# Editing an antibody Fv against a VRR-NUC domain protein

The surface this antibody covers combines charged helices, short stretches of strand and loops bearing aromatic side chains. It belongs to a VRR-NUC domain-containing protein from Bacteroidota.

Target sequence: MKSLEGKLQTECFKWFRYAYPKYKKLFYAIPNGGSRNKIEAKNLKLQGVVPGVSDTCLAVPRNGYHGLYIEFKYGKNDLSDDQEEFLDEVKKQGYATAVVWTFDEFEKVITEYLK

Starting Fv: VH: QVQLTESGPGLVAPSQSLSITCTVSGFSLIDNLIHWVRQPPGKGLEWLVVIFVGGNALYNSALKSRLSISKDNSKSQVFLKMNSLQTDDTAMYYCAREPQLEYWGQGTTLTVSS VL: DIELTQSPATLSVTPGDSVSLSCRASQSVGRQLHWYQQKSHESPRLLIKYVTKSLSGIPSRFSGSGSGTDFTLSINSVETEDFGMYFCQQALFTPFTFGGGTKLEIK

This is the structural model for those sequences.
């Protein structure tokens, strides 16, 4: 059974691919850790997995931004310190950032960013 | 210690140009982004512009045709220029630093008057 | 542009009262909403970021809540040092608009 946060992310991707098919390869998930065993987890870290990197990136420049990073949350879950730090760092580099708890929030973020 | 200090001309006639400088210390413009925000007397805050670490900028669209921003990293200075000044550009002008505008200068007053 | 409407415009209270200040956005800003305090003749001071996260040194009597379009700054047991202006700001998309402010003043 997928987590509630993972279920939200799945629904958002389904909608995005329907609403913006020409960008479907440019909106992608960034899997941050989670491994079946210690060797695989260590290899991912050595291969450059960084704590706090946002769940998703839209690699489409708009409105002077280089792209958009989106962090998904569910219920009462909030940004970790690592997640907040990452958002602050990419914002310095000219990326838009968003944190969304619901599909409606995600839809409005995407439609406003891509208008 | 993080510090931002604005400096500008104080009084300017209508139709002229504003140039104000934000001088920073305690941090580097190579690693930090700067916003400009203004506040007309007795009124609220109006966001103007952000300059990113790479030097690109995003402007308030209502003012974009009259604003430009630049910086000199080696001098620790950010420069705001506004053309075609009008009396309603009279305000306190602040520079502020991310994250989330935690650090502000004390501001510099601009009066646009004949 | 995303418009932020703060209410009430002025809130007159006695020290010790608990108050709530409202900020309403014309469209969803998710959690990209910050609160500032501005005392007379001072620069704005960031109080709360991302709706609920207090900065270091902010008294625990300040708290934030809300999401999407409706946000609240709560002050439990107002102290004399709390009087001044309060602004919300959305930081989702440019222009990063501020609300018109709520003046918290002594009754």
């Amino acid at each position: 059974m997928k987590s509630l946060e993972g279920k939200l992310q799945t629904e958002c991707f389904k909608w995005f691919r329907y609403a913006y098919p020409k960008y479907k390869k440019l909106f992608y998930a960034i899997p941050n850790g989670g491994s079946r065993n210690k060797i695989e987890a260590k290899n991912l870290k050595l291969q450059g997995v960084v704590p706090g990197v946002s769940d998703t990136c839209l690699a489409v420049p708009r409105n002077g931004y280089h792209g958009l990073y989106i962090e998904f949350k569910y219920g009462k879950n909030d940004l970790s310190d690592d997640q907040e730090e990452f958002l602050d760092e990419v914002k310095k580099q000219g990326y838009a950032t968003a944190v969304v708890w619901t599909f409606d929030e995600f839809e409005k973020v995407i439609t406003e960013y891509l208008k | 210690q993080v510090q931002l200090t604005e400096s500008g001309p104080g009084l300017v006639a209508p139709s002229q140009s504003l140039s104000i400088t934000c001088t920073v210390s305690g941090f580097s413009l190579i690693d930090n982004l700067i916003h400009w925000v203004r506040q007309p007397p007795g009124k609220g805050l109006e966001w103007l512009v952000v300059i990113f670490v790479g030097g690109n900028a995003l402007y308030n669209s209502a003012l974009k045709s009259r604003l430009s921003i630049s910086k000199d990293n080696s001098k620790s200075q950010v420069f705001l220029k506004m053309n075609s000044l009008q009396t309603d550009d009279t305000a306190m002008y602040y520079c502020a630093r991310e994250p989330q505008l935690e650090y502000w200068g004390q501001g510099t007053t601009l009066t646009v008057s004949s | 542009d995303i418009e932020l409407t703060q209410s009430p415009a002025t809130l007159s209270v006695t020290p010790g009262d608990s108050v709530s200040l409202s900020c309403r956005a014309s469209q969803s800003v998710g959690r990209q909403l910050h609160w500032y305090q501005q005392k007379s003749h001072e620069s704005p001071r960031l109080l709360i970021k991302y709706v609920t996260k207090s900065l270091s040194g902010i008294p625990s009597r300040f708290s934030g809540s809300g999401s999407g379009t409706d946000f609240t700054l709560s002050i439990n047991s107002v102290e004399t040092e709390d009087f001044g202006m309060y602004f919300c700001q959305q930081a989702l998309f440019t222009p990063f608009t501020f609300g018109g402010g709520t003046k918290l003043e002594i009754k």

All structures here are modelled, so every effect on binding is a prediction, not a measurement. Antibody residues are marked heavy or light and numbered sequentially along each chain. Each round edits the template, meaning the best design so far.

## Round 1

What does heavy L58->R / light G30->K do?

Predicted binding is much weaker. In the template, heavy L58 rests against target G64 and Y65, while light G30 grazes target V99 and E105. Long, positive side chains may fit poorly there, but the edited complex cannot be modelled reliably.

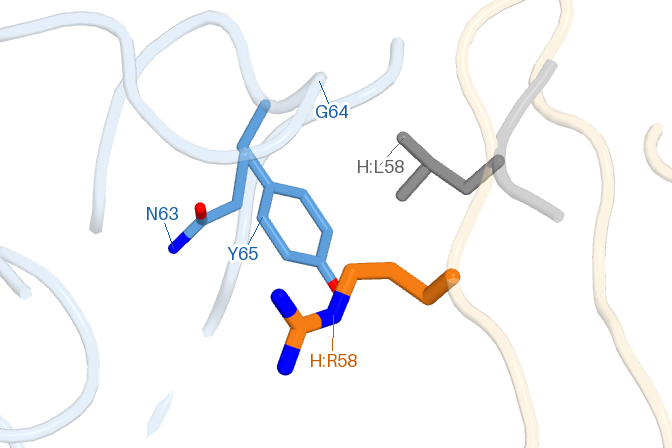
Heavy L58->R near target N63, G64 and Y65, with the old side chain gray, the new one orange and target residues blue. Each close-up shows one of several predicted models, with close polar atoms joined by dashes; the discussion ignores those that don't recur across predictions.

## Round 2

How does light S28->Y / A91->T / L92->F / F93->H fare?

It is strongly disfavored by the calculation. Originally, light L92 lies against target A98 and V109, and light F93 against target E112 and Y113. Added bulk and polarity could disturb this packing, though the new arrangement is uncertain.

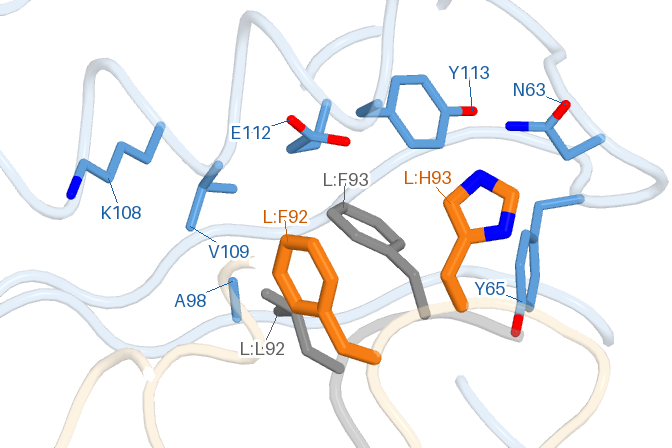
Light L92->F / F93->H with target A98, V109, E112 and Y113.

## Round 3

What follows from heavy L33->F / P99->W with light R31->G / K49->R?

This is a far poorer predicted binder, with no dependable placement on the target. Glycine cannot reproduce light R31's salt bridge to target D78 or its packing against target W101, but any of these edits could contribute.

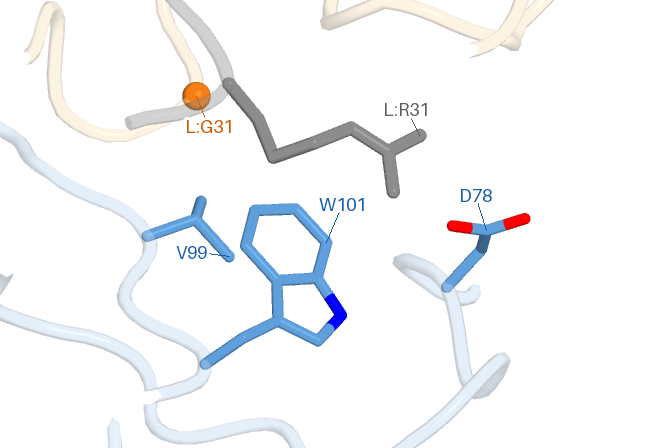
Light R31->G beside target D78, V99 and W101.

## Round 4

What happens with heavy I30->A / light T94->A?

Predicted binding is much stronger, and this becomes the template. In CDR-L3, light T94 only brushes target Y65, whereas light A94 hydrogen-bonds to it through the backbone. The smaller side chain may let the loop approach. Heavy position 30 makes no lasting contact in either form, so its share is unclear.

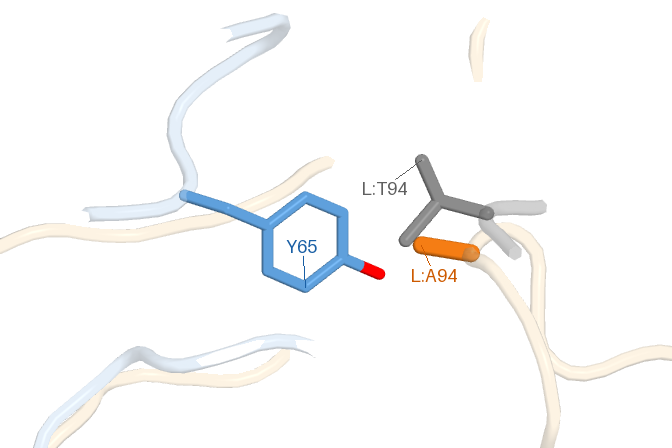
Light T94->A next to target Y65.

## Round 5

How does heavy N32->D / G54->Q compare?

The modelled interaction gets weaker. Heavy D32 gains a salt bridge to target K92, and heavy Q54 skims target Q93. However, target K91 loses its salt bridge to heavy E98 and its packing against that residue and light F96, which may outweigh the gain.

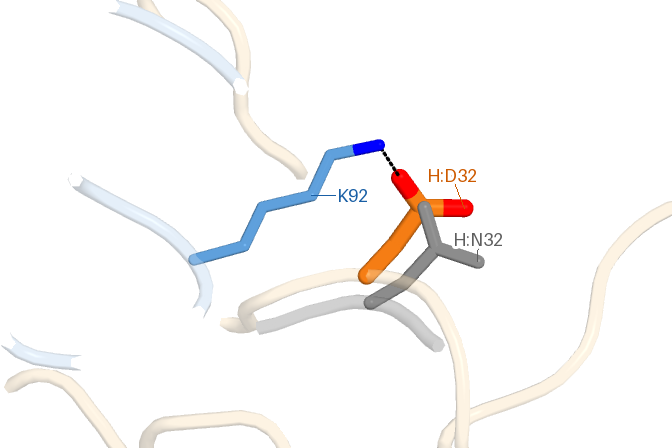
Heavy N32->D beside target K92.

## Round 6

What comes of heavy N56->S / Q100->E with light Q32->D / V51->A?

The set is predicted to be highly deleterious. Heavy Q100 hydrogen-bonds to target D88, whereas glutamate puts negative charge near target E84 and D88, probably causing repulsion. The shorter light D32 also loses glutamine's hydrogen bonding to target T97.

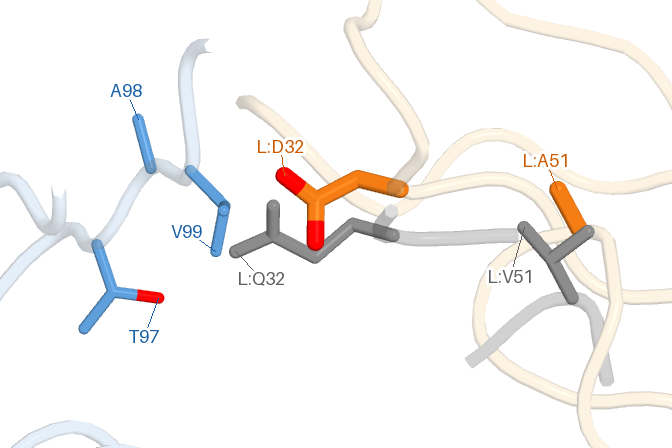
Light Q32->D / V51->A with target T97, A98 and V99.

## Round 7

What about heavy D31->W with light G30->Y / R31->Y / K53->Y?

Predicted binding is far weaker. Tyrosines cannot keep the salt bridges from light R31 to target D78, or from light K53 to target D81 and E84. Lost charge pairing is a plausible cause, although no trustworthy structure emerges.

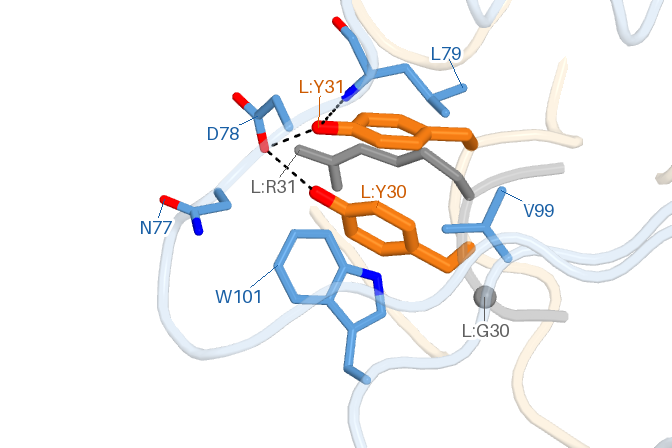
Light G30->Y / R31->Y near target D78, V99 and W101.

## Round 8

Where does heavy D31->S / F52->L with light S28->N / G30->L lead?

It gives a much poorer predicted binder. The ring of heavy F52 sits against target K91 and G94, which leucine hardly reaches. Light N28 loses serine's hydrogen bond to target E105, and heavy V53 loses its backbone bond to target K92. New packing of light L30 against target E105 and V109 apparently cannot compensate.

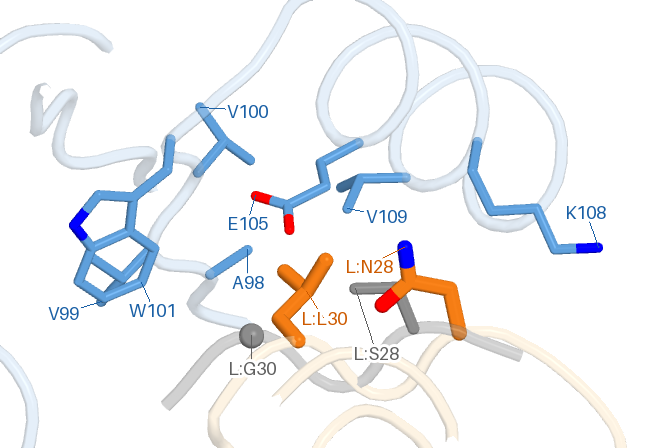
Light S28->N / G30->L near target E105, K108 and V109.

## Round 9

What is the effect of heavy N32->D / P99->A with light G30->V / Q32->E?

The combination is predicted to be beneficial and becomes the template. Heavy A99 now packs against target K91, and light V30 against target W101 and E105, where their predecessors made only glancing contacts. Heavy D32 forms a salt bridge with target K92. Light E32 trades hydrogen bonding to target T97 for a salt bridge to target K91, which heavy E98 releases.

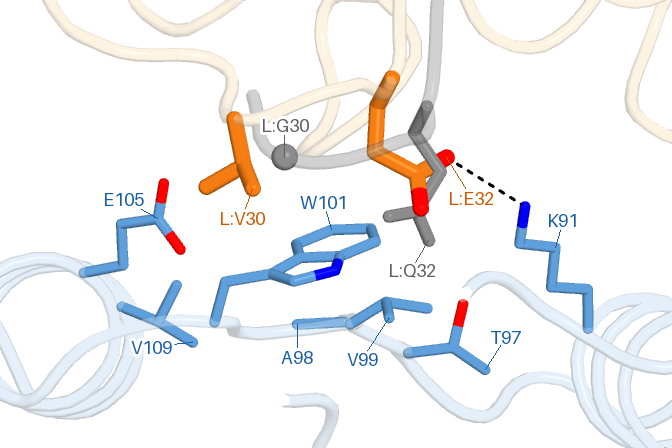
Light G30->V / Q32->E with target K91, T97, W101 and E105.

## Round 10

How does heavy F52->K / light Y50->N turn out?

The calculation disfavors it. Heavy K52 hydrogen-bonds to the backbone of target G64 and G94 but gives up the ring's packing against target K91 and K92. Light Y50 leans on target E84 and hydrogen-bonds to target D88 and K91, while asparagine makes no stable contact. Either ring may be missed.

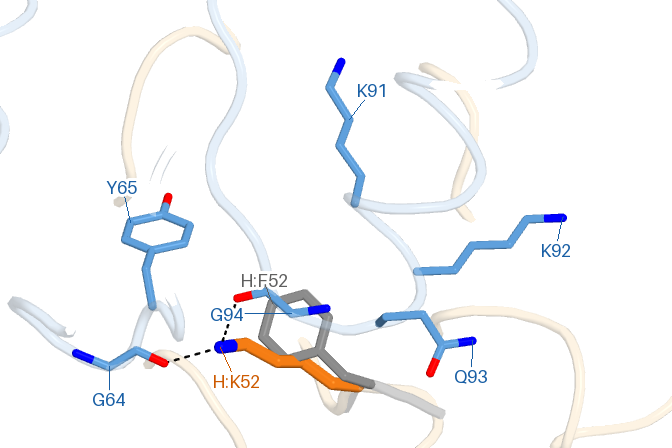
Heavy F52->K among target G64, K91, K92 and G94.

## Round 11

What does heavy L33->I / light A94->T change?

Predicted binding is weaker, despite new salt bridges elsewhere. Heavy I33 still packs against target K92, but light T94 loses the backbone hydrogen bond to target Y65. With round 4, this suggests that alanine matters here, though neither round isolates it.

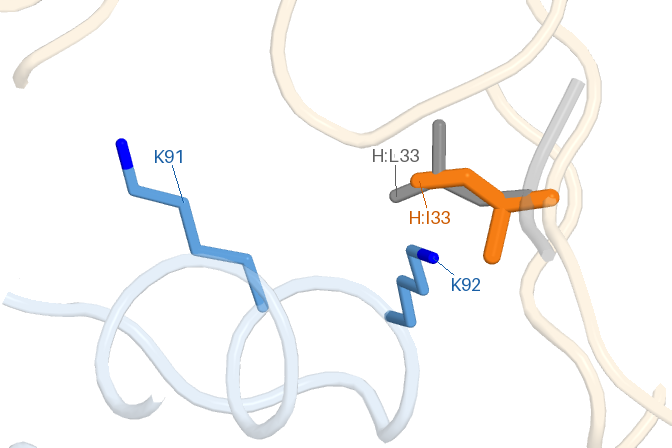
Heavy L33->I beside target K91 and K92.

## Round 12

What results from the reversions heavy D32->N / light E32->Q?

They are predicted to be neutral, and the template stays. The salt bridges to target K92 and K91 give way to faint contacts at no evident cost. Round 9's gain therefore probably owes more to heavy A99, light V30 or both.

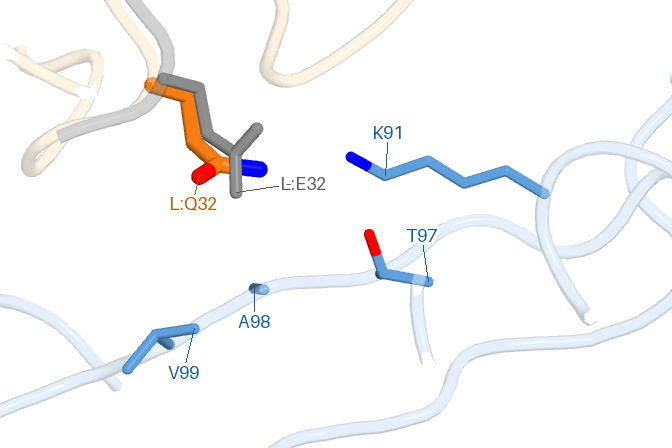
Light E32->Q with target K91, T97 and A98.

## Round 13

How does heavy L33->Q with light Q27->V / R31->V / K49->Y perform?

The modelled interaction weakens. Light V31 still meets target W101 but cannot pair with target D78. Light Y49 loses the salt bridge to target E84, light V27 the hydrogen bond to target E112, and heavy Q33 the packing against target K92.

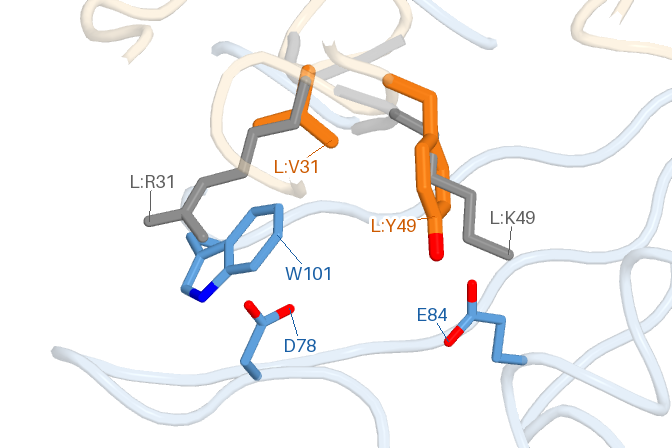
Light R31->V / K49->Y with target D78, E84 and W101.

## Round 14

What happens with heavy L58->Y and light E32->Y / L92->V / F93->L?

They are heavily disfavored by the calculation. In the template, light F93 nestles among target Y65, A96, E112 and Y113. Leucine may underfill that site, and the tyrosines may crowd theirs, but the modelled complex is too uncertain to tell.

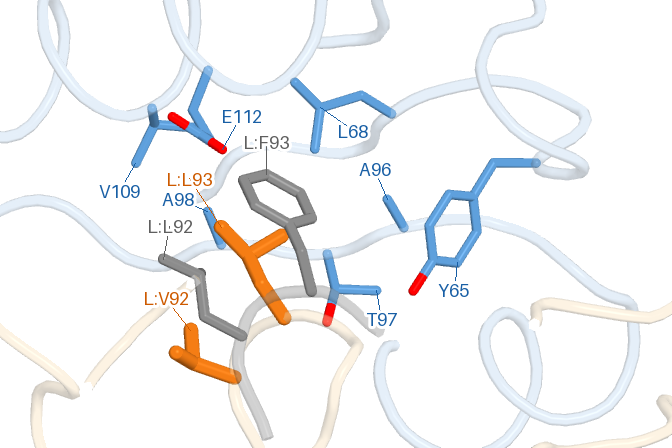
Light L92->V / F93->L near target Y65, A96, A98 and E112.

## Round 15

What does light V30->F / F96->L bring?

The result is a poorer predicted binder. Light F30 packs against target E105 and V109, leaving valine's partner, target W101. Target Y65 loses its faint contact with light F96 and its packing against light F93. Either change could be responsible.

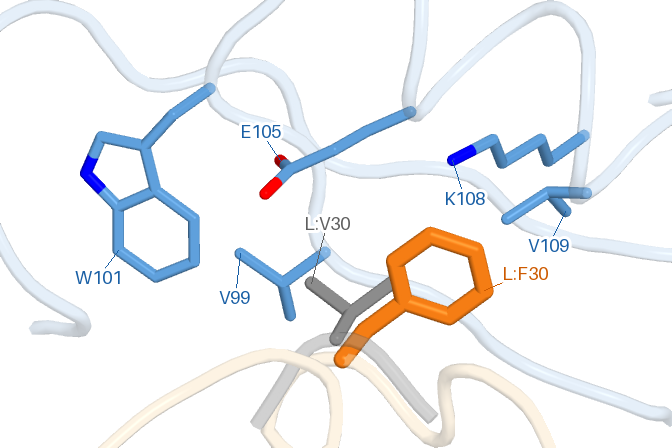
Light V30->F near target W101, E105 and V109.

## The resulting design

The best design is that of round 9, a far better predicted binder than the start. It carries heavy I30->A / N32->D / P99->A and light G30->V / Q32->E / T94->A.

Final Fv: VH: QVQLTESGPGLVAPSQSLSITCTVSGFSLADDLIHWVRQPPGKGLEWLVVIFVGGNALYNSALKSRLSISKDNSKSQVFLKMNSLQTDDTAMYYCAREAQLEYWGQGTTLTVSS VL: DIELTQSPATLSVTPGDSVSLSCRASQSVVRELHWYQQKSHESPRLLIKYVTKSLSGIPSRFSGSGSGTDFTLSINSVETEDFGMYFCQQALFAPFTFGGGTKLEIK

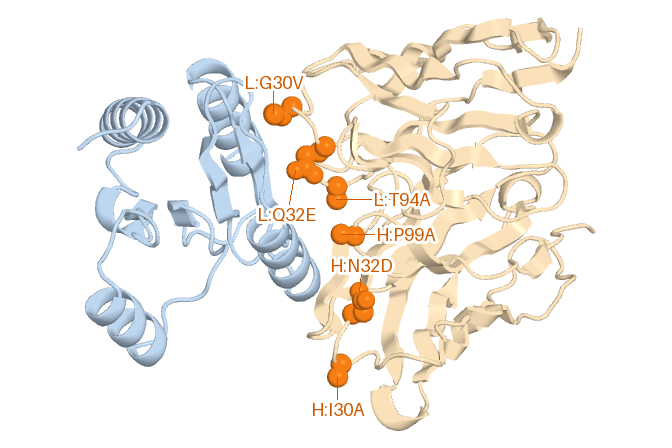
The whole final complex, with the target pale blue, the binder pale orange and side chains that differ from the start as orange spheres.

## What this target wants

Because the edits come in groups, preferences at single positions are inferences. Around target K91 and K92, the predictions favor nonpolar packing from heavy L33, F52, V53 and A99, which suits lysine's long hydrocarbon stem. Acids and amides do about equally well when swapped together at heavy and light position 32.

Near target Y65, they favor a small light A94, an aromatic light F93 and a nonpolar heavy L58. Beside target W101, they favor a compact valine at light position 30.

For target D78, E84 and D88, they favor positive light R31, K49 and K53, plus hydrogen bonding from light Y50 and heavy Q100. They argue against placing an acid at heavy position 100, stripping those positive charges, removing the contacting rings or adding several bulky side chains at once.